The target is a CRM domain-containing protein from Lactobacillaceae: MEILSGKQKRYLRSQGNQLPAIFSVGKNGLTKIWLGQVLDALRVHELIKISLQQSAVVDIDAAIKFIQKNSQIMIAQKIGHTLLLYLPSSNPDYQKISVEVNELAH

The starting design is a 74-residue minibinder: SLRRVKMALVTVTVTKPDGKEKTYPVAMPKPKGLSDEEAKKIIIEKTIKYLKKFLKGEDFEAKVEEYEEYEEEQ

The two are predicted to dock like this:
């Protein structure tokens, strides 16, 4: 998966600023089931925020590695224990944020 | 780090009309300048509003299972 430009990251951060974190990672850690839920959500929303709960057994850098190793999800922002995740949808009906991101590439 | 952000974690169980349930842990910053009771009310309202949007307007009943506050370093 490709690298986001500075303009593209700034756009994504502006769109994600007010999002709550969903699917917060807890003591069960990073699993393929959790990643499946994240991928399903990104297929519809293209941009979501996740966080690590206090009970999480992994740190944020381990979460980034797991996500990058097992998917094409892009990390648009890291703040504390929160990640802003971006993945363009393959379904044209849900391609809204990705349309704007691609316009910034031109 | 010396920057600490007050956070809230709301755990919501969503029940769809077919009886299927799913539980969502949702976290967000605690609003400043409000009493604890006012902040909790707003956080729960924002959580339910977000889930309605996240679930694309599907009908569901929501039950707040848990509300927790914690601090996070930034």
């Amino acid at each position: 998966m490709e690298i986001l430009s500075g303009k593209q990251k700034r756009y994504l951060r502006s769109q994600g600023n007010q999002l709550p974190a969903i699917f917060s990672v807890g003591k069960n850690g990073l699993t393929k089931i959790w990643l499946g839920q994240v991928l399903d959500a990104l297929r519809v929303h293209e941009l979501i925020k996740i966080s690590l709960q206090q009970s999480a057994v992994v740190d944020i850098d381990a979460a980034i590695k797991f996500i990058q190793k097992n998917s094409q999800i892009m990390i648009a922002q890291k703040i504390g224990h929160t990640l802003l995740l971006y993945l363009p949808s393959s379904n044209p009906d849900y391609q809204k944020i990705s349309v704007e991101v691609n316009e910034l590439a031109h | 780090s010396l920057r600490r952000v007050k956070m809230a974690l709301v755990t919501v169980t969503v029940t769809k009309p077919d009886g299927k349930e799913k539980t969502y842990p949702v976290a967000m910053p605690k609003p400043k300048g409000l009493s604890d009771e006012e902040a909790k009310k707003i956080i729960i309202e924002k959580t339910i509003k977000y889930l309605k949007k996240f679930l694309k307007g599907e009908d569901f009943e929501a039950k707040v299972e848990e509300y927790e506050e914690y601090e996070e370093e930034q």

The site centres on a target loop running from L19 to S24, flanked by a helical patch with A41, V44 and H45 and by a more polar region with S51, Q53, Q54 and H81. Every structure and binding outcome here is a computed prediction, and none has been measured.

The binder lays its second strand along that loop, with backbone hydrogen bonds from P25 to target F23 and from A27 to target A21. Binder Y24, V26 and M28 pack against the loop too. From the binder's helix, Y50 covers target P20 and I22, and F54 sits between the target's loop and helical patch, with binder K56 close by. In the polar region, binder L9, Y70 and E72 meet target Q53, Q54 and H81, respectively. Each step alters the working design, meaning the best so far, and all swaps are in the binder.

The first step swaps P to R at position 25 and V to F at position 26. For predicted binding, the pair is very harmful. In the starting strand, P25 rests on target F23 and V26 on target P20, whereas the variant cannot be placed reliably. There may be too little room along the loop for such large side chains, though either swap could be responsible.

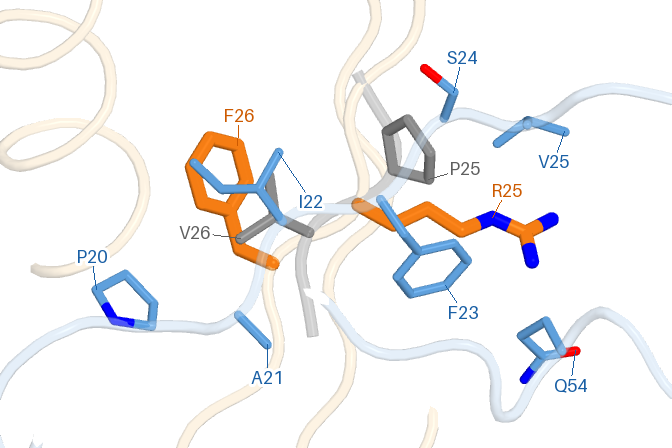
P to R at position 25 and V to F at position 26, with old side chains gray, new ones orange, and target residues, including P20 and F23, blue. The close-ups each come from a single predicted structure, whose polar contacts are dashed; the discussion ignores those that don't recur across predictions.

Next come A to E at position 27 and E to S at position 73, which are expected to weaken the complex. E27 keeps the backbone bond to target A21 and adds a hydrogen bond to target S51, while S73 gives up a glancing contact with target G80 and H81. Elsewhere, binder P25 loses its backbone bond and packing with target F23, and binder K56 leaves target H45. Perhaps accommodating the glutamate shifts the strand, costing more than the new bond returns.

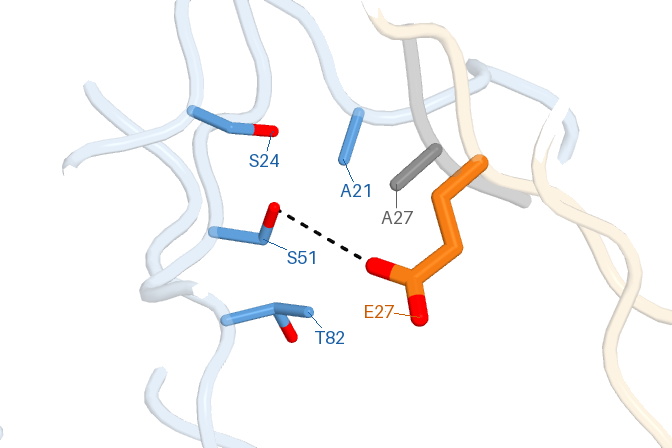
A to E at position 27, with target A21, S24, S51 and T82.

With F to R at position 54 and Y to R at position 70, the modelled binder seems much weaker. F54 ordinarily nestles among target I22, F23, A41 and H45, and Y70, on the third strand, lies against target Q54. No dependable complex emerges with the arginines. Burying a charge in the largely nonpolar surroundings of position 54 is a plausible cause.

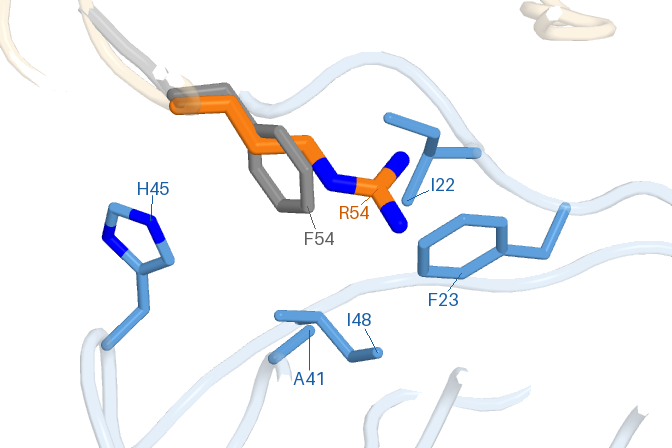
F to R at position 54, laid onto the earlier pose, with target I22, F23, A41 and H45.

Swapping P to K at position 17 and K to M at position 56 benefits predicted binding, and this becomes the working design. Both are loop positions, and 17 makes no lasting contact before or after. M56 packs against target V44 and H45 just as the lysine did. Methionine offers similar reach without the charge, which probably suits the valine better, although an indirect effect from position 17 remains possible.

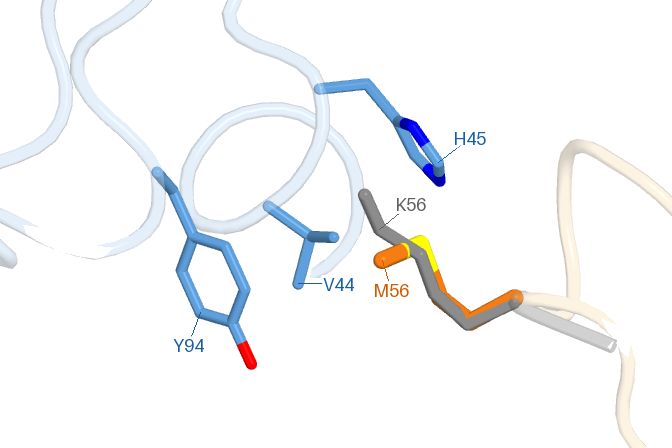
K to M at position 56, with target V44, H45 and Y94.

The next step combines Y to A at position 24, F to Y at position 54 and E to F at position 72. It is expected to weaken the complex greatly, and leaves the binder's placement uncertain. Alanine removes the ring that covered target I22 and F23, tyrosine brings a hydroxyl into the nonpolar patch, and a phenylalanine side chain cannot hydrogen bond to the backbone of target H81. Any of these could be enough.

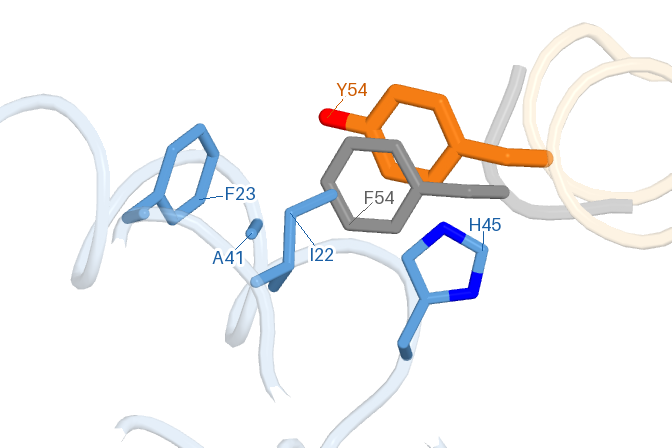
F to Y at position 54, laid onto the earlier pose, with target I22, F23, A41 and H45.

The variant with K to I at position 22 and F to R at position 54 models as a far weaker binder, with no settled docking. K22, on the second strand, only grazes target Q37, so suspicion falls on replacing the well-packed phenylalanine. Arginine here has now fared badly alongside different partner swaps, which supports that reading.

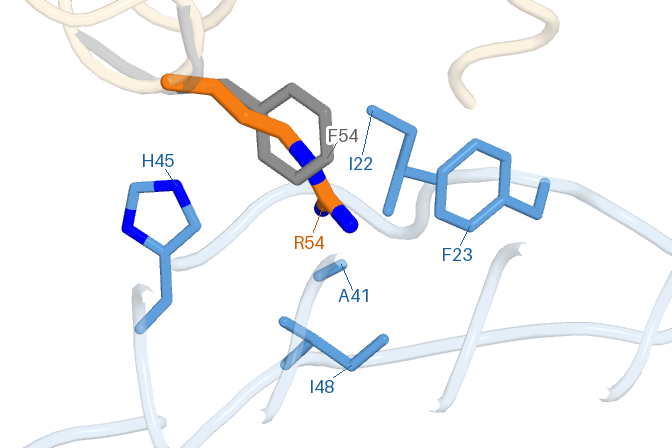
F to R at position 54, superimposed on the earlier pose, with target I22, F23, H45 and I48.

For computed binding, K to T at position 22 with V to D at position 26 is very damaging. The variant has no trustworthy pose to inspect. Position 22 has little contact to lose, but V26 lies on target P20, where a carboxylate would probably shed water without finding a partner. Aspartate is also a much poorer strand former than valine.

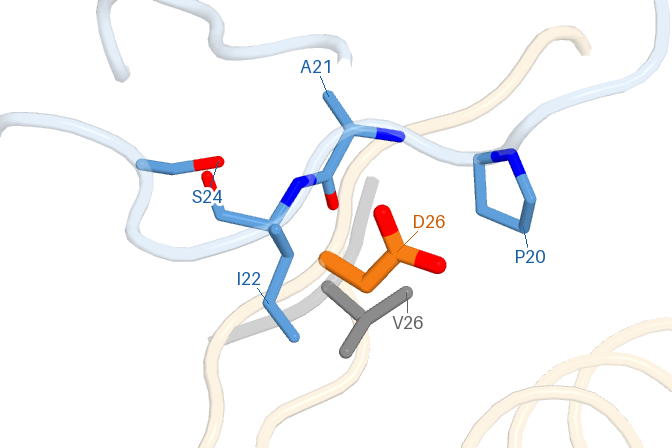
V to D at position 26, laid onto the earlier pose, with target P20, A21, I22 and S24.

K to Q at position 22 and E to D at position 72 are expected to strengthen the complex, and both are carried forward. Q22 still only brushes target Q37. D72 keeps the packing on target H81 and the bond to its backbone, and gains a hydrogen bond to the histidine side chain. The shorter acid seems to position its carboxylate better, making it the likelier source of the gain.

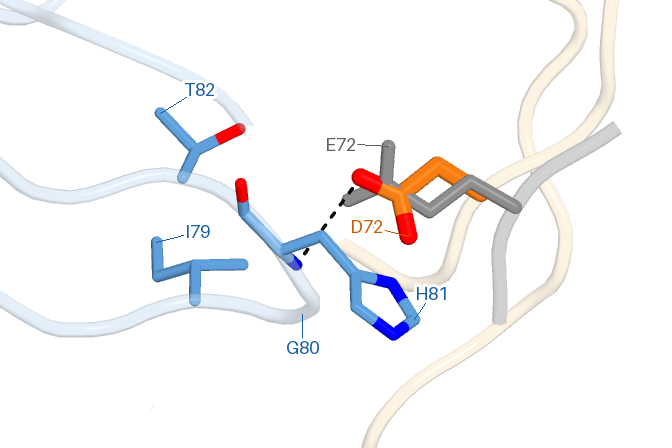
E to D at position 72, with target I79, G80, H81 and T82.

Modelled with A to G at position 27 and D to M at position 72, the binder appears far weaker and finds no convincing position on the target. Glycine may loosen the strand where it pairs with target A21, and methionine cannot reproduce the aspartate's hydrogen bonds to target H81.

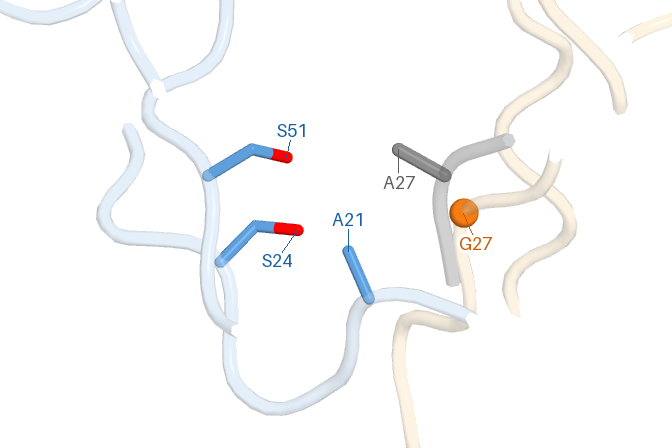
A to G at position 27, with target A21, S24 and S51.

The following step makes M to F at position 56, Y to F at position 70 and D to N at position 72. Predicted binding suffers badly, and no reliable pose remains. The swaps look mild, but they put a rigid ring by target V44 and H45, remove a hydroxyl near target Q54, and neutralize the partner of target H81. Their effects cannot be separated.

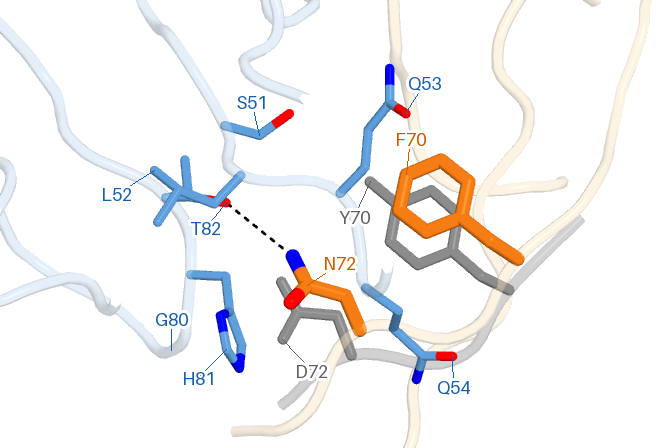
D to N at position 72 and Y to F at position 70, with target Q53, Q54, G80 and H81.

A to S at position 27, K to E at position 32 and D to P at position 59 are expected to strengthen the complex, and all enter the working design. S27 keeps the backbone bond to target A21 and adds a hydrogen bond to target S51. Binder V26 gains packing on target I22, while binder P25 loses a backbone bond it had been making to target S24. Serine reaches the same partner as the earlier glutamate, plausibly with less disturbance. Loop positions 32 and 59 stay clear of the target but could help through the fold.

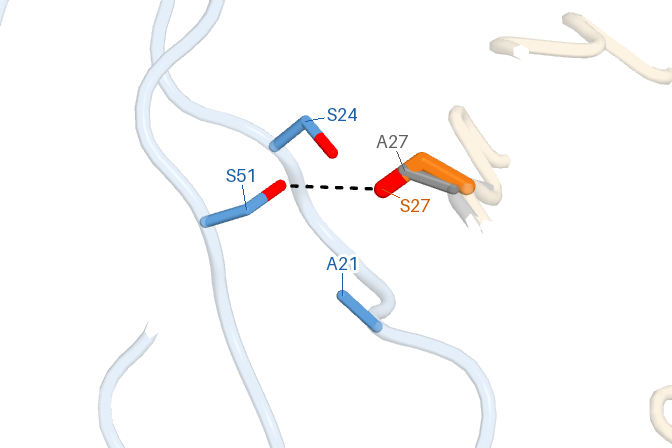
A to S at position 27, with target A21, S24 and S51.

With K to A at position 30 and E to K at position 66, the modelled binder seems about as strong as before, so the working design stands. Neither the loop position 30 nor the third-strand position 66 engages the target steadily, before or after, which fits the result.

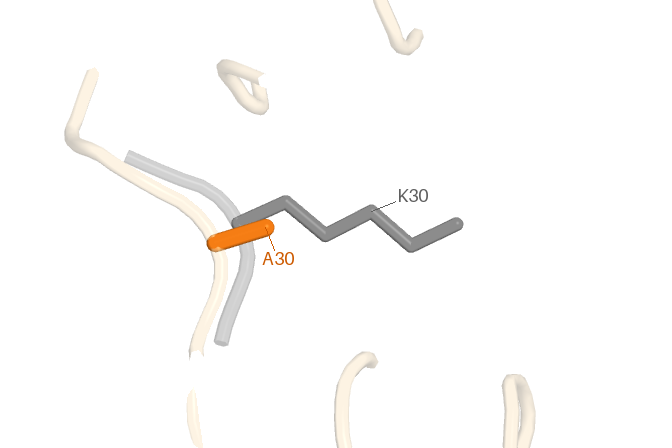
K to A at position 30, with no target residue close enough to be drawn.

For predicted binding, S to A at position 27 with D to L at position 72 is very harmful. A27 retains the backbone bond to target A21 but loses the bond to target S51. L72 still touches target H81, but the hydrogen bonds there are gone, as is the packing on target G80. Since earlier working designs tolerated alanine at 27, the leucine is probably the larger problem.

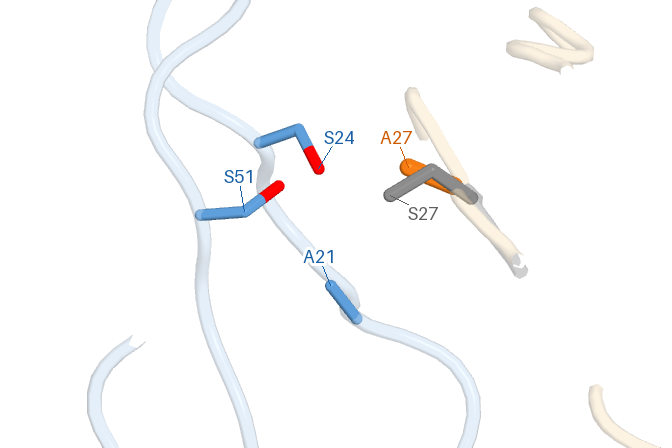
S to A at position 27, with target A21, S24 and S51.

P to V at position 25, Y to R at position 70 and D to T at position 72 are expected to weaken the complex severely, and the docking becomes uncertain. The swaps replace the proline against target F23 and S24, the ring against target Q54 and the carboxylate at target H81. With both regions disturbed, no single swap can be blamed.

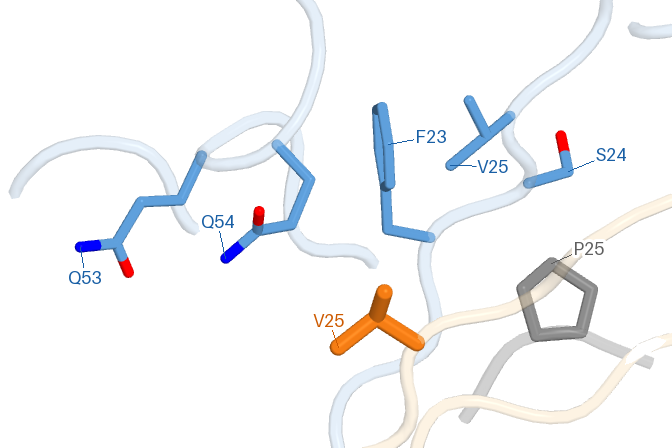
P to V at position 25, with target F23, S24, Q53 and Q54.

The variant with Y to H at position 70 and E to H at position 73 models as a weaker binder. H70 still lies against target Q54, and position 73 still skims target I79 and G80. The visible loss is on another strand, where binder S27 no longer bonds to target S51. The local contacts do not explain why.

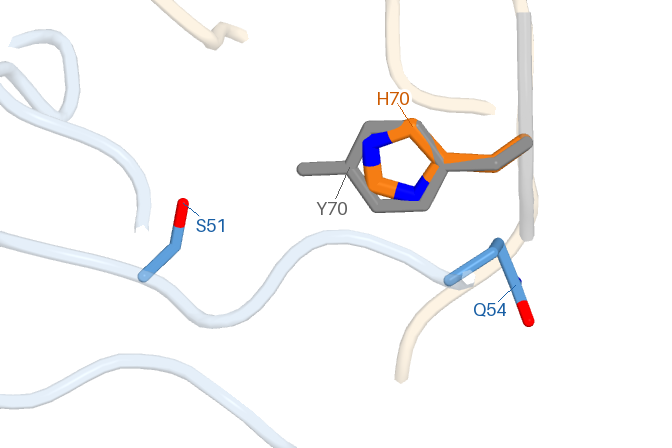
Y to H at position 70, with target S51 and Q54.

K to A at position 30 with L to V at position 34 is very harmful to computed binding, leaving no credible pose. Neither loop residue has a steady target contact in the working design, so the interface offers no explanation. Alanine at 30 was tolerated earlier, which points tentatively to the valine, perhaps through the binder's own packing.

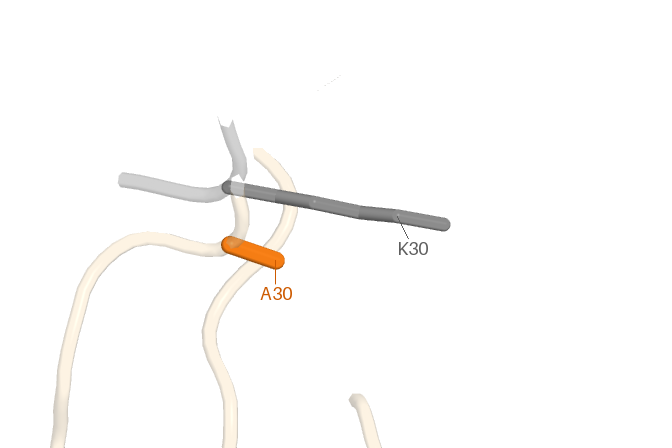
K to A at position 30, laid onto the earlier pose, with no target residue near enough to be drawn.

The best design overall, predicted to bind far better than the start, carries K17, Q22, S27, E32, M56, P59 and D72 and has a confidently modelled interface: SLRRVKMALVTVTVTKKDGKEQTYPVSMPKPEGLSDEEAKKIIIEKTIKYLKKFLMGEPFEAKVEEYEEYEDEQ

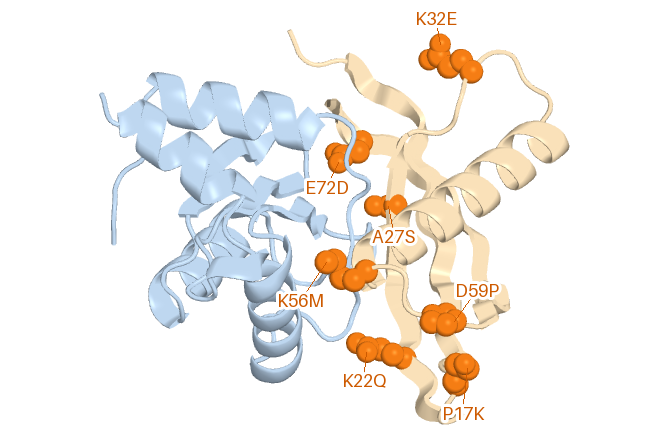
The whole final complex, with the target pale blue, the binder pale orange and the side chains that differ from the start as orange spheres.

The predictions favor a binder whose second strand pairs with the backbone of target A21 and F23, with compact P25 and V26 along the loop and a small hydroxyl at 27 to reach target S51. Around target P20, I22 and F23 they favor nonpolar and aromatic cover from binder Y24, M28, Y50 and F54, extended by a flexible, uncharged M56 against target V44 and H45. In the polar region they favor keeping L9 and Y70 against target Q53 and Q54, with a short acid at 72 for target H81. Because the swaps always came in groups, the cautions are inferences: avoid charge at 54, bulk or charge at 25 and 26, glycine or a long acid at 27, and loss of the carboxylate at 72, and do not assume that a residue such as binder L34 is free to change because it makes no steady contact with the target.